The target was a toxin from Caulobacter, with the sequence: MSRLAFRPLARKDLRDIWNYSHDRWGAKRADDYASGLNKLLKRLAAGPSLGEACGHVRDGYRRHPSGSHMIYYRLADRGIEVVRILHQQMDPGSRL

The starting binder was an antibody Fv, numbered sequentially along each chain: VH: QVQLVQSGAEVKKPGSSVKVSCKASGYIFNRNILNWVRQAPGQGLEWMGEIMLYYDVQYYNEKFKAKATITADKSTSTAYMELSSLRSEDTAVYYCARQPLRQSNYYEYWGQGTTVTVSS VL: DIQMTQSPSSLSASVGDRVTITCRASQDGQAPLNWYQQKPGKAPKLLIYYADERESGVPSRFSGSGSGTDFTFTISSLQPEDIATYFCQQDNDFGETFGGGTKVEIK

This is the structural model for those sequences.
């Protein structure tokens, strides 16, 4: 089974995304958004090359969009480690 | 009423495994984080890990990554924690505790605890 | 990782005494700190959240204060039913951390 691991700040990003979405659009839209995010995370763990290399941001990192967010991750033993999940309007250089 | 009801006490031999259950009722199961906390006899509380039920994503205390496996069954609103390769130092009371995703950083509701005793 | 050092580990006091318990974090976790009461054989019960907010139904003799790395829990007038172990807890960037607990007894 592919490994999907999270750094501490990525763990907080998941919680913050659901809460922000809920506060902004209500529970149903938040649920739908989170479901899309979860499905993509599972796909990235199974096929890490789906994202693009972003060595300009951080050496060894890859990224893939999910809705209004960008998932930043690196390859790990038999899967990925998610570093951050940032809104696409945010500057990744200051947050990675 | 919010309730977390855990499975009964277990007596196990070293090297075996055990699976503790935590059945939730009275709230929307998927919109919560369920945490597992242990307490060895005469000791304090140790956080073992969580499952963000909506994402079906686990995050473990590094100390327990090789010991514990957290899962959930959404159809029965039940979370599970399996402990592998049991040793005597795994003797403890194991609690589940509810943490709502809605910006709640504390545990308002706890299960009653499950005592796991590991002895020869 | 952030370590929570809770002091004292145990204490004995008389009914009516003021009891003070402290928690110190090894670094600022930038997160709320909470306090729980645990009576023998029972699950912990939340008393104080966000450092100084009392949970519904918690007597006013229980209070909390502090910020950053230093937090204090106070029982203004100890009652016999307050015999318990008290724990602080913080949900920070590294996960959930509990203090070591303080066992409170009546002399």
């Amino acid at each position: 089974m592919s490994r999907l691991a999270f750094r501490p700040l990525a763990r907080k990003d998941l919680r913050d995304i659901w809460n922000y979405s809920h506060d902004r659009w209500g529970a149903k839209r938040a649920d739908d958004y989170a479901s899309g995010l979860n499905k993509l995370l599972k796909r990235l763990a199974a096929g890490p090359s789906l994202g693009e290399a972003c060595g300009h941001v951080r050496d060894g990192y890859r990224r893939h969009p999910s809705g209004s967010h960008m998932i930043y991750y690196r390859l790990a033993d038999r899967g990925i480690e998610v570093v951050r999940i940032l809104h696409q309007q945010m500057d990744p250089g200051s947050r990675l | 009423q919010v309730q977390l009801v855990q499975s009964g006490a277990e007596v196990k031999k070293p090297g075996s495994s055990v699976k503790v259950s935590c059945k939730a009722s009275g709230y929307i199961f998927n919109r919560n984080i369920l945490n597992w906390v242990r307490q060895a006899p005469g000791q304090g509380l140790e956080w073992m890990g969580e499952i963000m039920l909506y994402y079906d994503v686990q995050y473990y205390n590094e100390k327990f990554k090789a010991k514990a496996t957290i899962t959930a069954d959404k159809s029965t609103s039940t979370a599970y924690m399996e402990l592998s390769s049991l040793r005597s130092e795994d003797t403890a009371v194991y609690y589940c505790a509810r943490q709502p995703l809605r910006q709640s950083n504390y545990y308002e509701y706890w299960g009653q605890g499950t005592t796991v005793t590991v002895s020869s | 990782d952030i370590q929570m050092t809770q002091s004292p580990s145990s204490l004995s006091a008389s009914v009516g005494d003021r009891v003070t318990i402290t928690c110190r974090a090894s670094q600022d976790g930038q997160a709320p700190l909470n306090w729980y009461q645990q009576k023998p054989g029972k699950a912990p019960k939340l008393l104080i959240y966000y450092a100084d907010e009392r949970e519904s139904g918690v007597p006013s003799r229980f209070s909390g204060s502090g910020s950053g790395t230093d937090f204090t829990f106070t029982i203004s007038s100890l009652q016999p039913e307050d015999i318990a172990t008290y724990f602080c807890q913080q949900d920070n960037d590294f996960g959930e951390t509990f203090g070591g607990g303080t066992k409170v007894e009546i002399k």

All structures and binding changes described here were computed predictions, not laboratory measurements.

The first step introduced VH p.Tyr54Ile in CDR-H2. The short version: much better predicted binding, and the variant became the current lead. The tyrosine had rested against target Trp18, Asp31 and Ala34 and hydrogen-bonded to the Asp31 backbone. Isoleucine kept those neighbours without the bond, while VH Arg102 gained a side-chain hydrogen bond to target Asn19 and VH Met52 drew away from target Arg11. A compact, branched hydrophobe may have fitted this helical surface better than a long aromatic group.

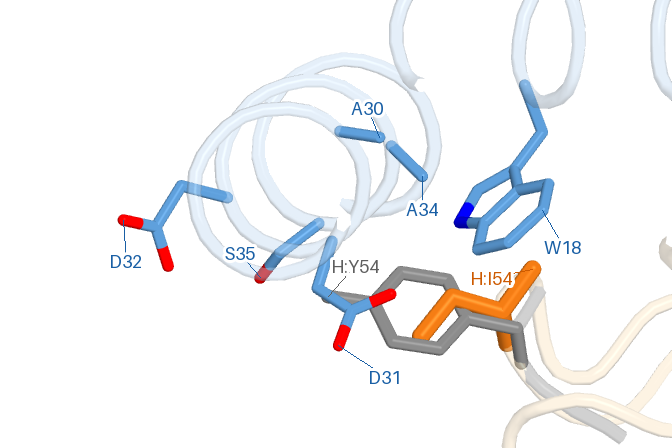
VH p.Tyr54Ile, with the old side chain in gray, the new one in orange, and target residues including Trp18, Asp31 and Ala34 in blue. Only one of the repeated predictions is pictured each time, with dashes for its possible hydrogen bonds; a bond that most other predictions lack is treated as absent in the text.

The VH p.Ile54Gly variant was assessed next, and the computed verdict was detrimental. With no side chain, the position only grazed target Ala34 and Ser35 and no longer reached Trp18 or Asp31. Neighbouring VH Tyr55 picked up contact with target Trp18, but apparently could not replace the nonpolar surface that isoleucine had supplied.

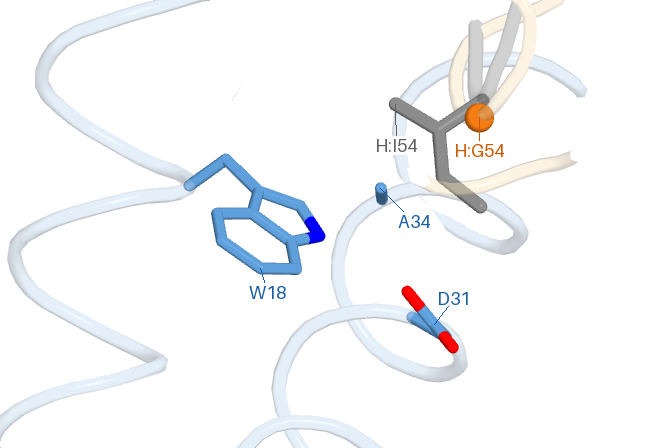
VH p.Ile54Gly beside target Trp18, Asp31 and Ala34.

Here is what VH p.Tyr59Leu and VH p.Arg102Ile together did to the current lead: they sharply lowered predicted affinity. In CDR-H2, Leu59 still met target Pro8 and Arg11 but lost Phe6. In CDR-H3, Ile102 retained only target His22, giving up the contact with Trp18, the hydrogen bond to Asn19 and the salt bridge to Asp23. Both replacements lacked the reach and polar groups of the originals, and the loss could not be assigned to either alone.

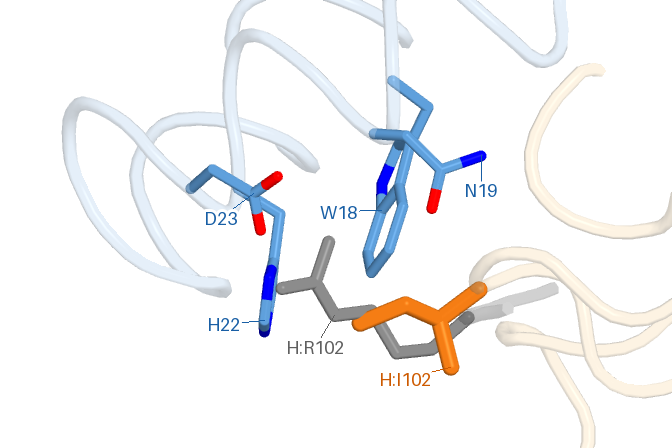
VH p.Arg102Ile beside target Trp18, Asn19, His22 and Asp23.

For VL p.Phe94Tyr in CDR-L3, the short version was no expected change in binding. Phenylalanine had leaned on target Pro8, whereas tyrosine found no consistent partner on the target. VH Asp56 meanwhile formed a salt bridge to target Lys42. The proline contact seemed either minor or easily offset, and the current lead was retained.

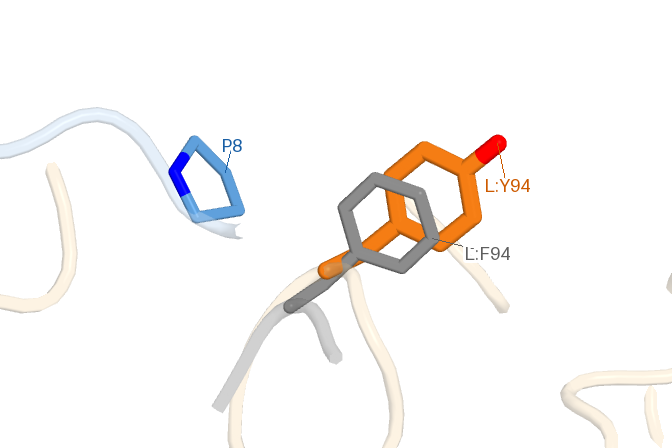
VL p.Phe94Tyr near target Pro8.

The adjacent CDR-H2 mutations VH p.Tyr55Asn and VH p.Asp56Ser were evaluated together, and the predicted effect was strongly detrimental. VH Tyr55 had lain against target Leu14, Ala34 and Leu37 and hydrogen-bonded to the Leu14 backbone, while the backbone of VH Asp56 had bonded to target Lys42. The variant could not be placed reliably on the target, so its contacts could not be read. Removing a large ring from a hydrophobic patch was a plausible cause, although a negative charge had been removed too.

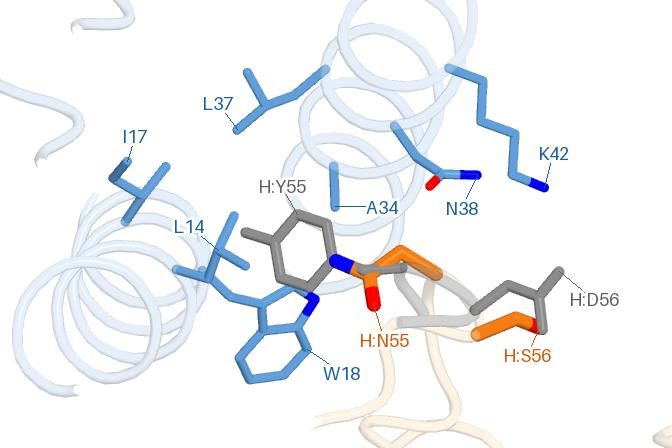
VH p.Tyr55Asn and VH p.Asp56Ser among target residues including Leu14, Ala34, Leu37 and Lys42.

Combining VH p.Ile54Arg with VH p.Leu101Tyr greatly lowered the modelled affinity. VH Arg54 formed a salt bridge with target Asp31 and a hydrogen bond to its backbone, but lost contact with Trp18. In CDR-H3, Tyr101 stayed against target Trp18, yet its backbone hydrogen bond to target Asn19 disappeared, as did the bond from VH Arg102. Charged groups pay a price for shedding water, which the new ion pair may not have covered, though either mutation could have been responsible.

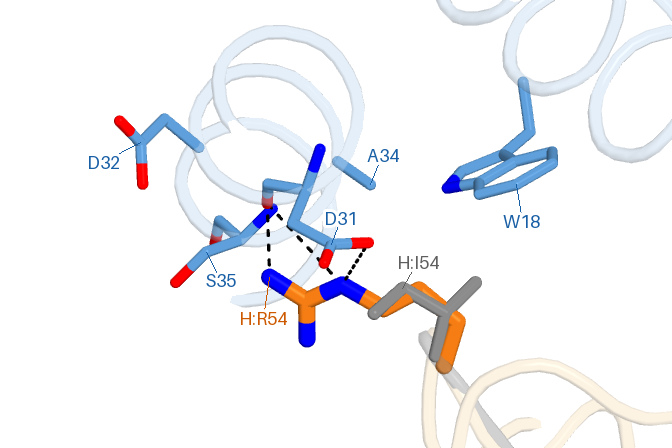
VH p.Ile54Arg beside target Trp18, Asp31, Asp32, Ala34 and Ser35.

The next step paired VL p.Asp91Glu with VL p.Phe94Ser in CDR-L3. In short, predicted binding stayed about the same. VL Asp91 had formed salt bridges with target Arg11 and Arg15, and the longer glutamate kept only the latter. VL Ser94 merely brushed target Pro8 and Arg11, and VL Asp93 lost touch with target Lys12. Target Arg11 still had VH Glu50 and VL Glu96 as acidic partners, which may explain the tolerance.

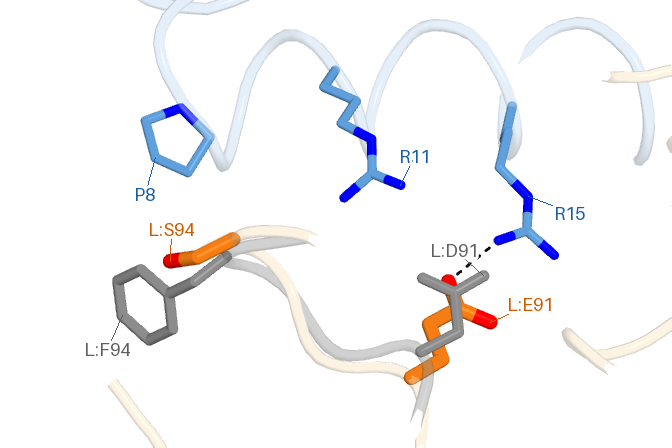
VL p.Asp91Glu and VL p.Phe94Ser near target Pro8, Arg11 and Arg15.

When VH p.Tyr59Phe was assessed, the computed verdict was inconsequential. Without its hydroxyl, the ring still met target Phe6 and Arg11, though no longer Pro8. VL Phe94 also left target Pro8, and the VL Asn92 backbone lost its hydrogen bond to target Arg11. Neither the hydroxyl nor these contacts appeared essential.

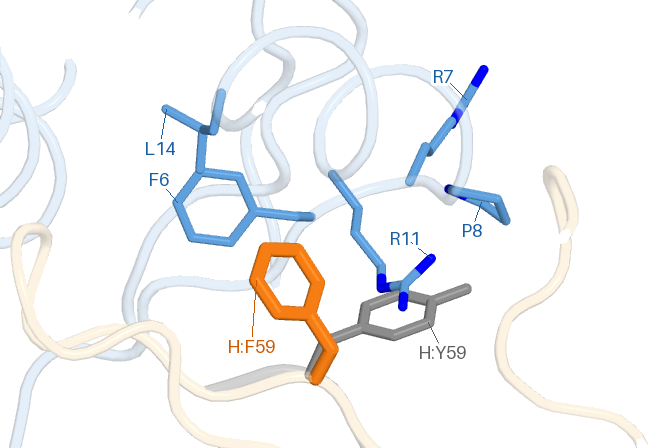
VH p.Tyr59Phe with target residues including Phe6, Pro8 and Arg11.

What VH p.Tyr55Met did to the current lead was to lower its predicted affinity. Methionine kept target Ala34 and Leu37 and engaged Asn38, but lost both the packing and the hydrogen bond at Leu14. Nearby, VH Ile54 parted from target Trp18 and VH Met52 from target Arg15. Hydrophobicity alone seemed insufficient here, perhaps because the rigid, hydrogen-bonded tyrosine had helped seat the whole loop.

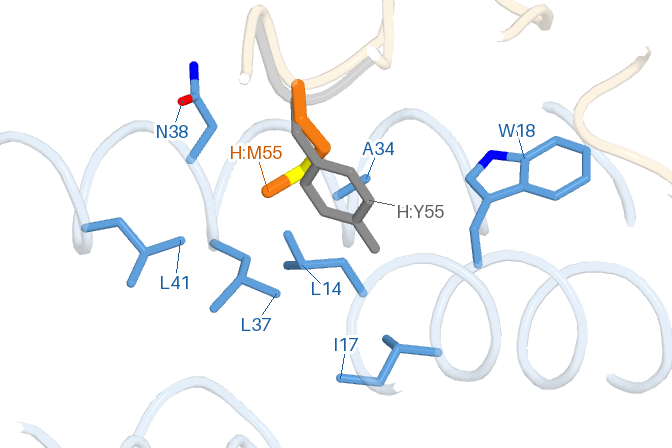
VH p.Tyr55Met among target residues including Leu14, Ala34, Leu37 and Asn38.

The short version for VH p.Arg102Tyr was essentially unchanged predicted binding. Tyrosine lay against target Trp18 and His22 as arginine had, and replaced the salt bridge to Asp23 with a hydrogen bond. The side-chain bond to target Asn19 was lost, but the VH Gln103 backbone supplied another. A long side chain with a flat group and a polar tip apparently sufficed, with or without charge.

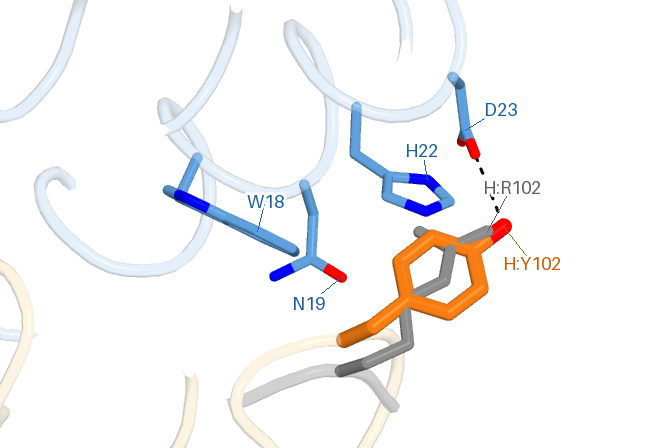
VH p.Arg102Tyr beside target Trp18, Asn19, His22 and Asp23.

VH p.Leu101Gln was then evaluated and judged inconsequential for modelled binding. Glutamine preserved the contact with target Trp18, although VH residues 101 and 102 both lost their hydrogen bonds to target Asn19. In CDR-H2, Ile54 slipped off target Ala34 while Tyr55 gained target Trp18. The methylene groups of glutamine probably covered the indole ring well enough to stand in for leucine.

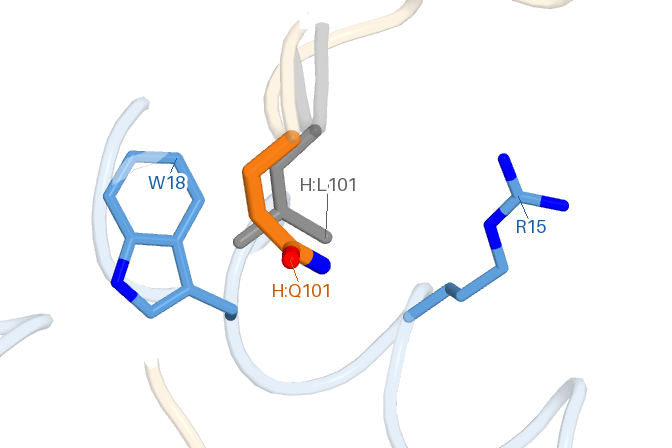
VH p.Leu101Gln near target Arg15 and Trp18.

Here is what VH p.Met52Ile and VH p.Tyr55Phe did in combination: they reduced the expected affinity. VH Met52 had rested on target Leu14 and Arg15, which the shorter isoleucine scarcely reached. VH Phe55 covered target Leu14, Trp18, Ala34 and Leu37, but had no hydroxyl to offer the Leu14 backbone, and VH Ile54 again lost target Trp18. The missing hydrogen bond, the looser packing or both could have accounted for the decline.

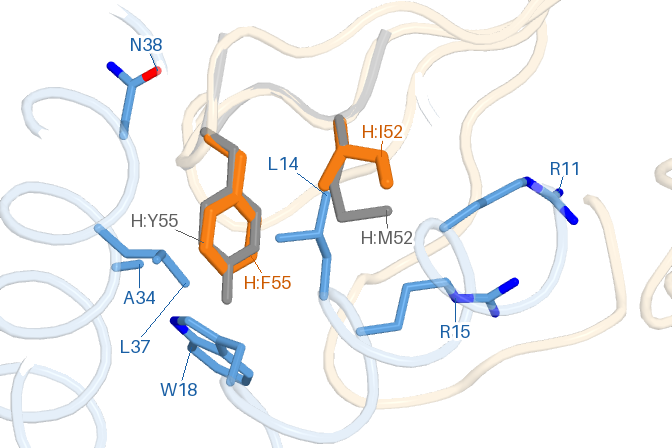
VH p.Met52Ile and VH p.Tyr55Phe among target residues including Leu14, Arg15, Trp18 and Leu37.

For the charge reversal VL p.Asp93Lys, the prediction in brief was no appreciable change in binding. This CDR-L3 position exchanged a contact with target Lys12 for one with target Leu9. The aspartate had made no salt bridge to the target, which may be why its charge mattered so little.

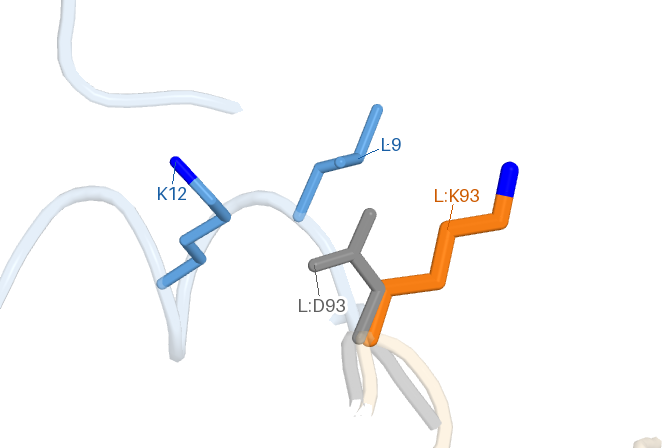
VL p.Asp93Lys near target Leu9 and Lys12.

The VH p.Ile54Phe variant was assessed, with a computed verdict of detrimental. Phenylalanine touched target Asp31 and Ala34 but not Trp18. Contacts shifted along the loop as well: VH Met52 lost target Leu14, and VH Tyr55 traded target Leu37 for Asn38. Together with the original tyrosine, this suggested that an aromatic ring was an awkward shape for the site.

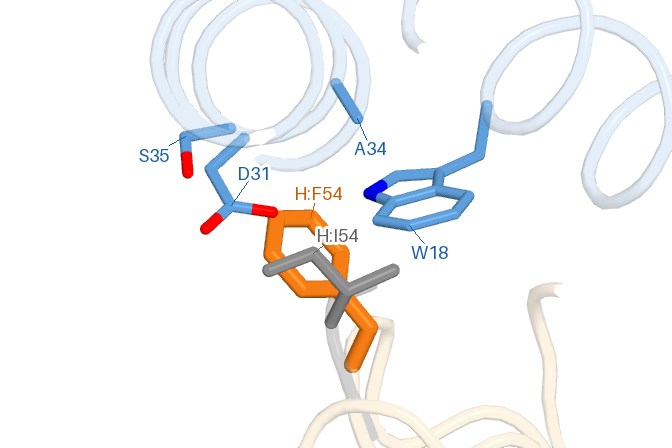
VH p.Ile54Phe beside target Trp18, Asp31, Ala34 and Ser35.

Combining VH p.Val57Ala with VH p.Asn105Arg raised the predicted affinity, and this variant became the current lead. In CDR-H2, Ala57 kept valine's contact with target Phe6. In CDR-H3, Asn105 had lacked a stable partner, and Arg105 lay near target Arg15, a normally repulsive pairing. These local contacts did not explain the gain. Elsewhere, VH Asp56 settled against target Lys42 with a salt bridge, and the VH Gln103 backbone bonded to target Asn19. Both bonds had also appeared in unimproved variants, however, and neither mutation was tested alone.

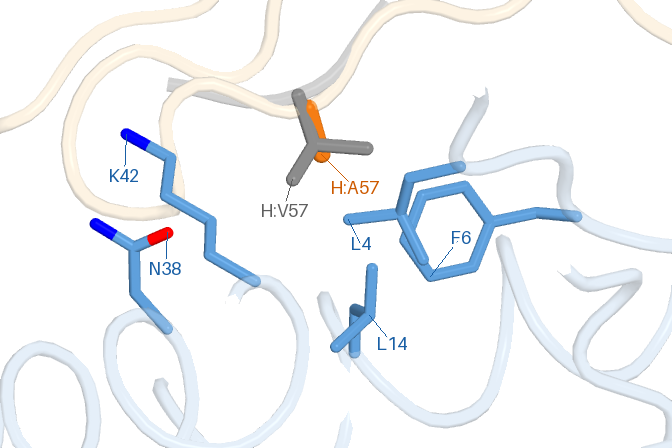
VH p.Val57Ala with target residues including Phe6, Leu14 and Lys42.

The best design overall carried VH p.Tyr54Ile, p.Val57Ala and p.Asn105Arg with an unchanged VL. Its interface was modelled with confidence, and it was predicted to bind far better than the starting Fv. Its sequence was: VH: QVQLVQSGAEVKKPGSSVKVSCKASGYIFNRNILNWVRQAPGQGLEWMGEIMLIYDAQYYNEKFKAKATITADKSTSTAYMELSSLRSEDTAVYYCARQPLRQSRYYEYWGQGTTVTVSS VL: DIQMTQSPSSLSASVGDRVTITCRASQDGQAPLNWYQQKPGKAPKLLIYYADERESGVPSRFSGSGSGTDFTFTISSLQPEDIATYFCQQDNDFGETFGGGTKVEIK

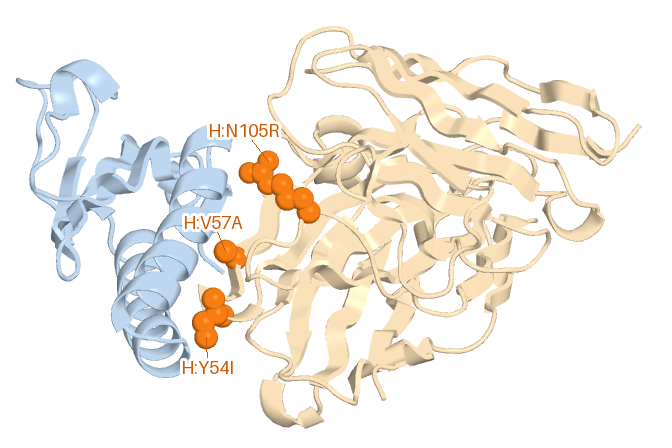
The whole final complex, with the target in pale blue, the binder in pale orange and the side chains that differ from the start as orange spheres.

Taken together, the predictions favored a close fit between CDR-H2 and the target patch formed by Leu14, Trp18, Ala34 and Leu37. VH position 54 did best with a medium-sized, branched hydrophobe, and VH position 55 with tyrosine, which offered both a ring and a hydrogen bond. Methionine at VH 52 and an aromatic residue at VH 59 were the cautious choices, since departures were tried only in pairs. In CDR-H3, position 101 accepted leucine or glutamine against target Trp18, and position 102 accepted arginine or tyrosine reaching target Asp23. Alanine at VH 57 and arginine at VH 105 were favored as a pair.

Acidic side chains at VH 50, VL 91 and VL 96 complemented the basic patch of target Arg11 and Arg15, though their charges were never removed, while VL 93 and VL 94 tolerated change. The predictions argued against glycine or an aromatic ring at VH 54, against replacing VH Tyr55, and against putting shorter aliphatic residues at VH 59 and 102 together. They also disfavored arginine at VH 54 combined with tyrosine at VH 101, despite the added salt bridge.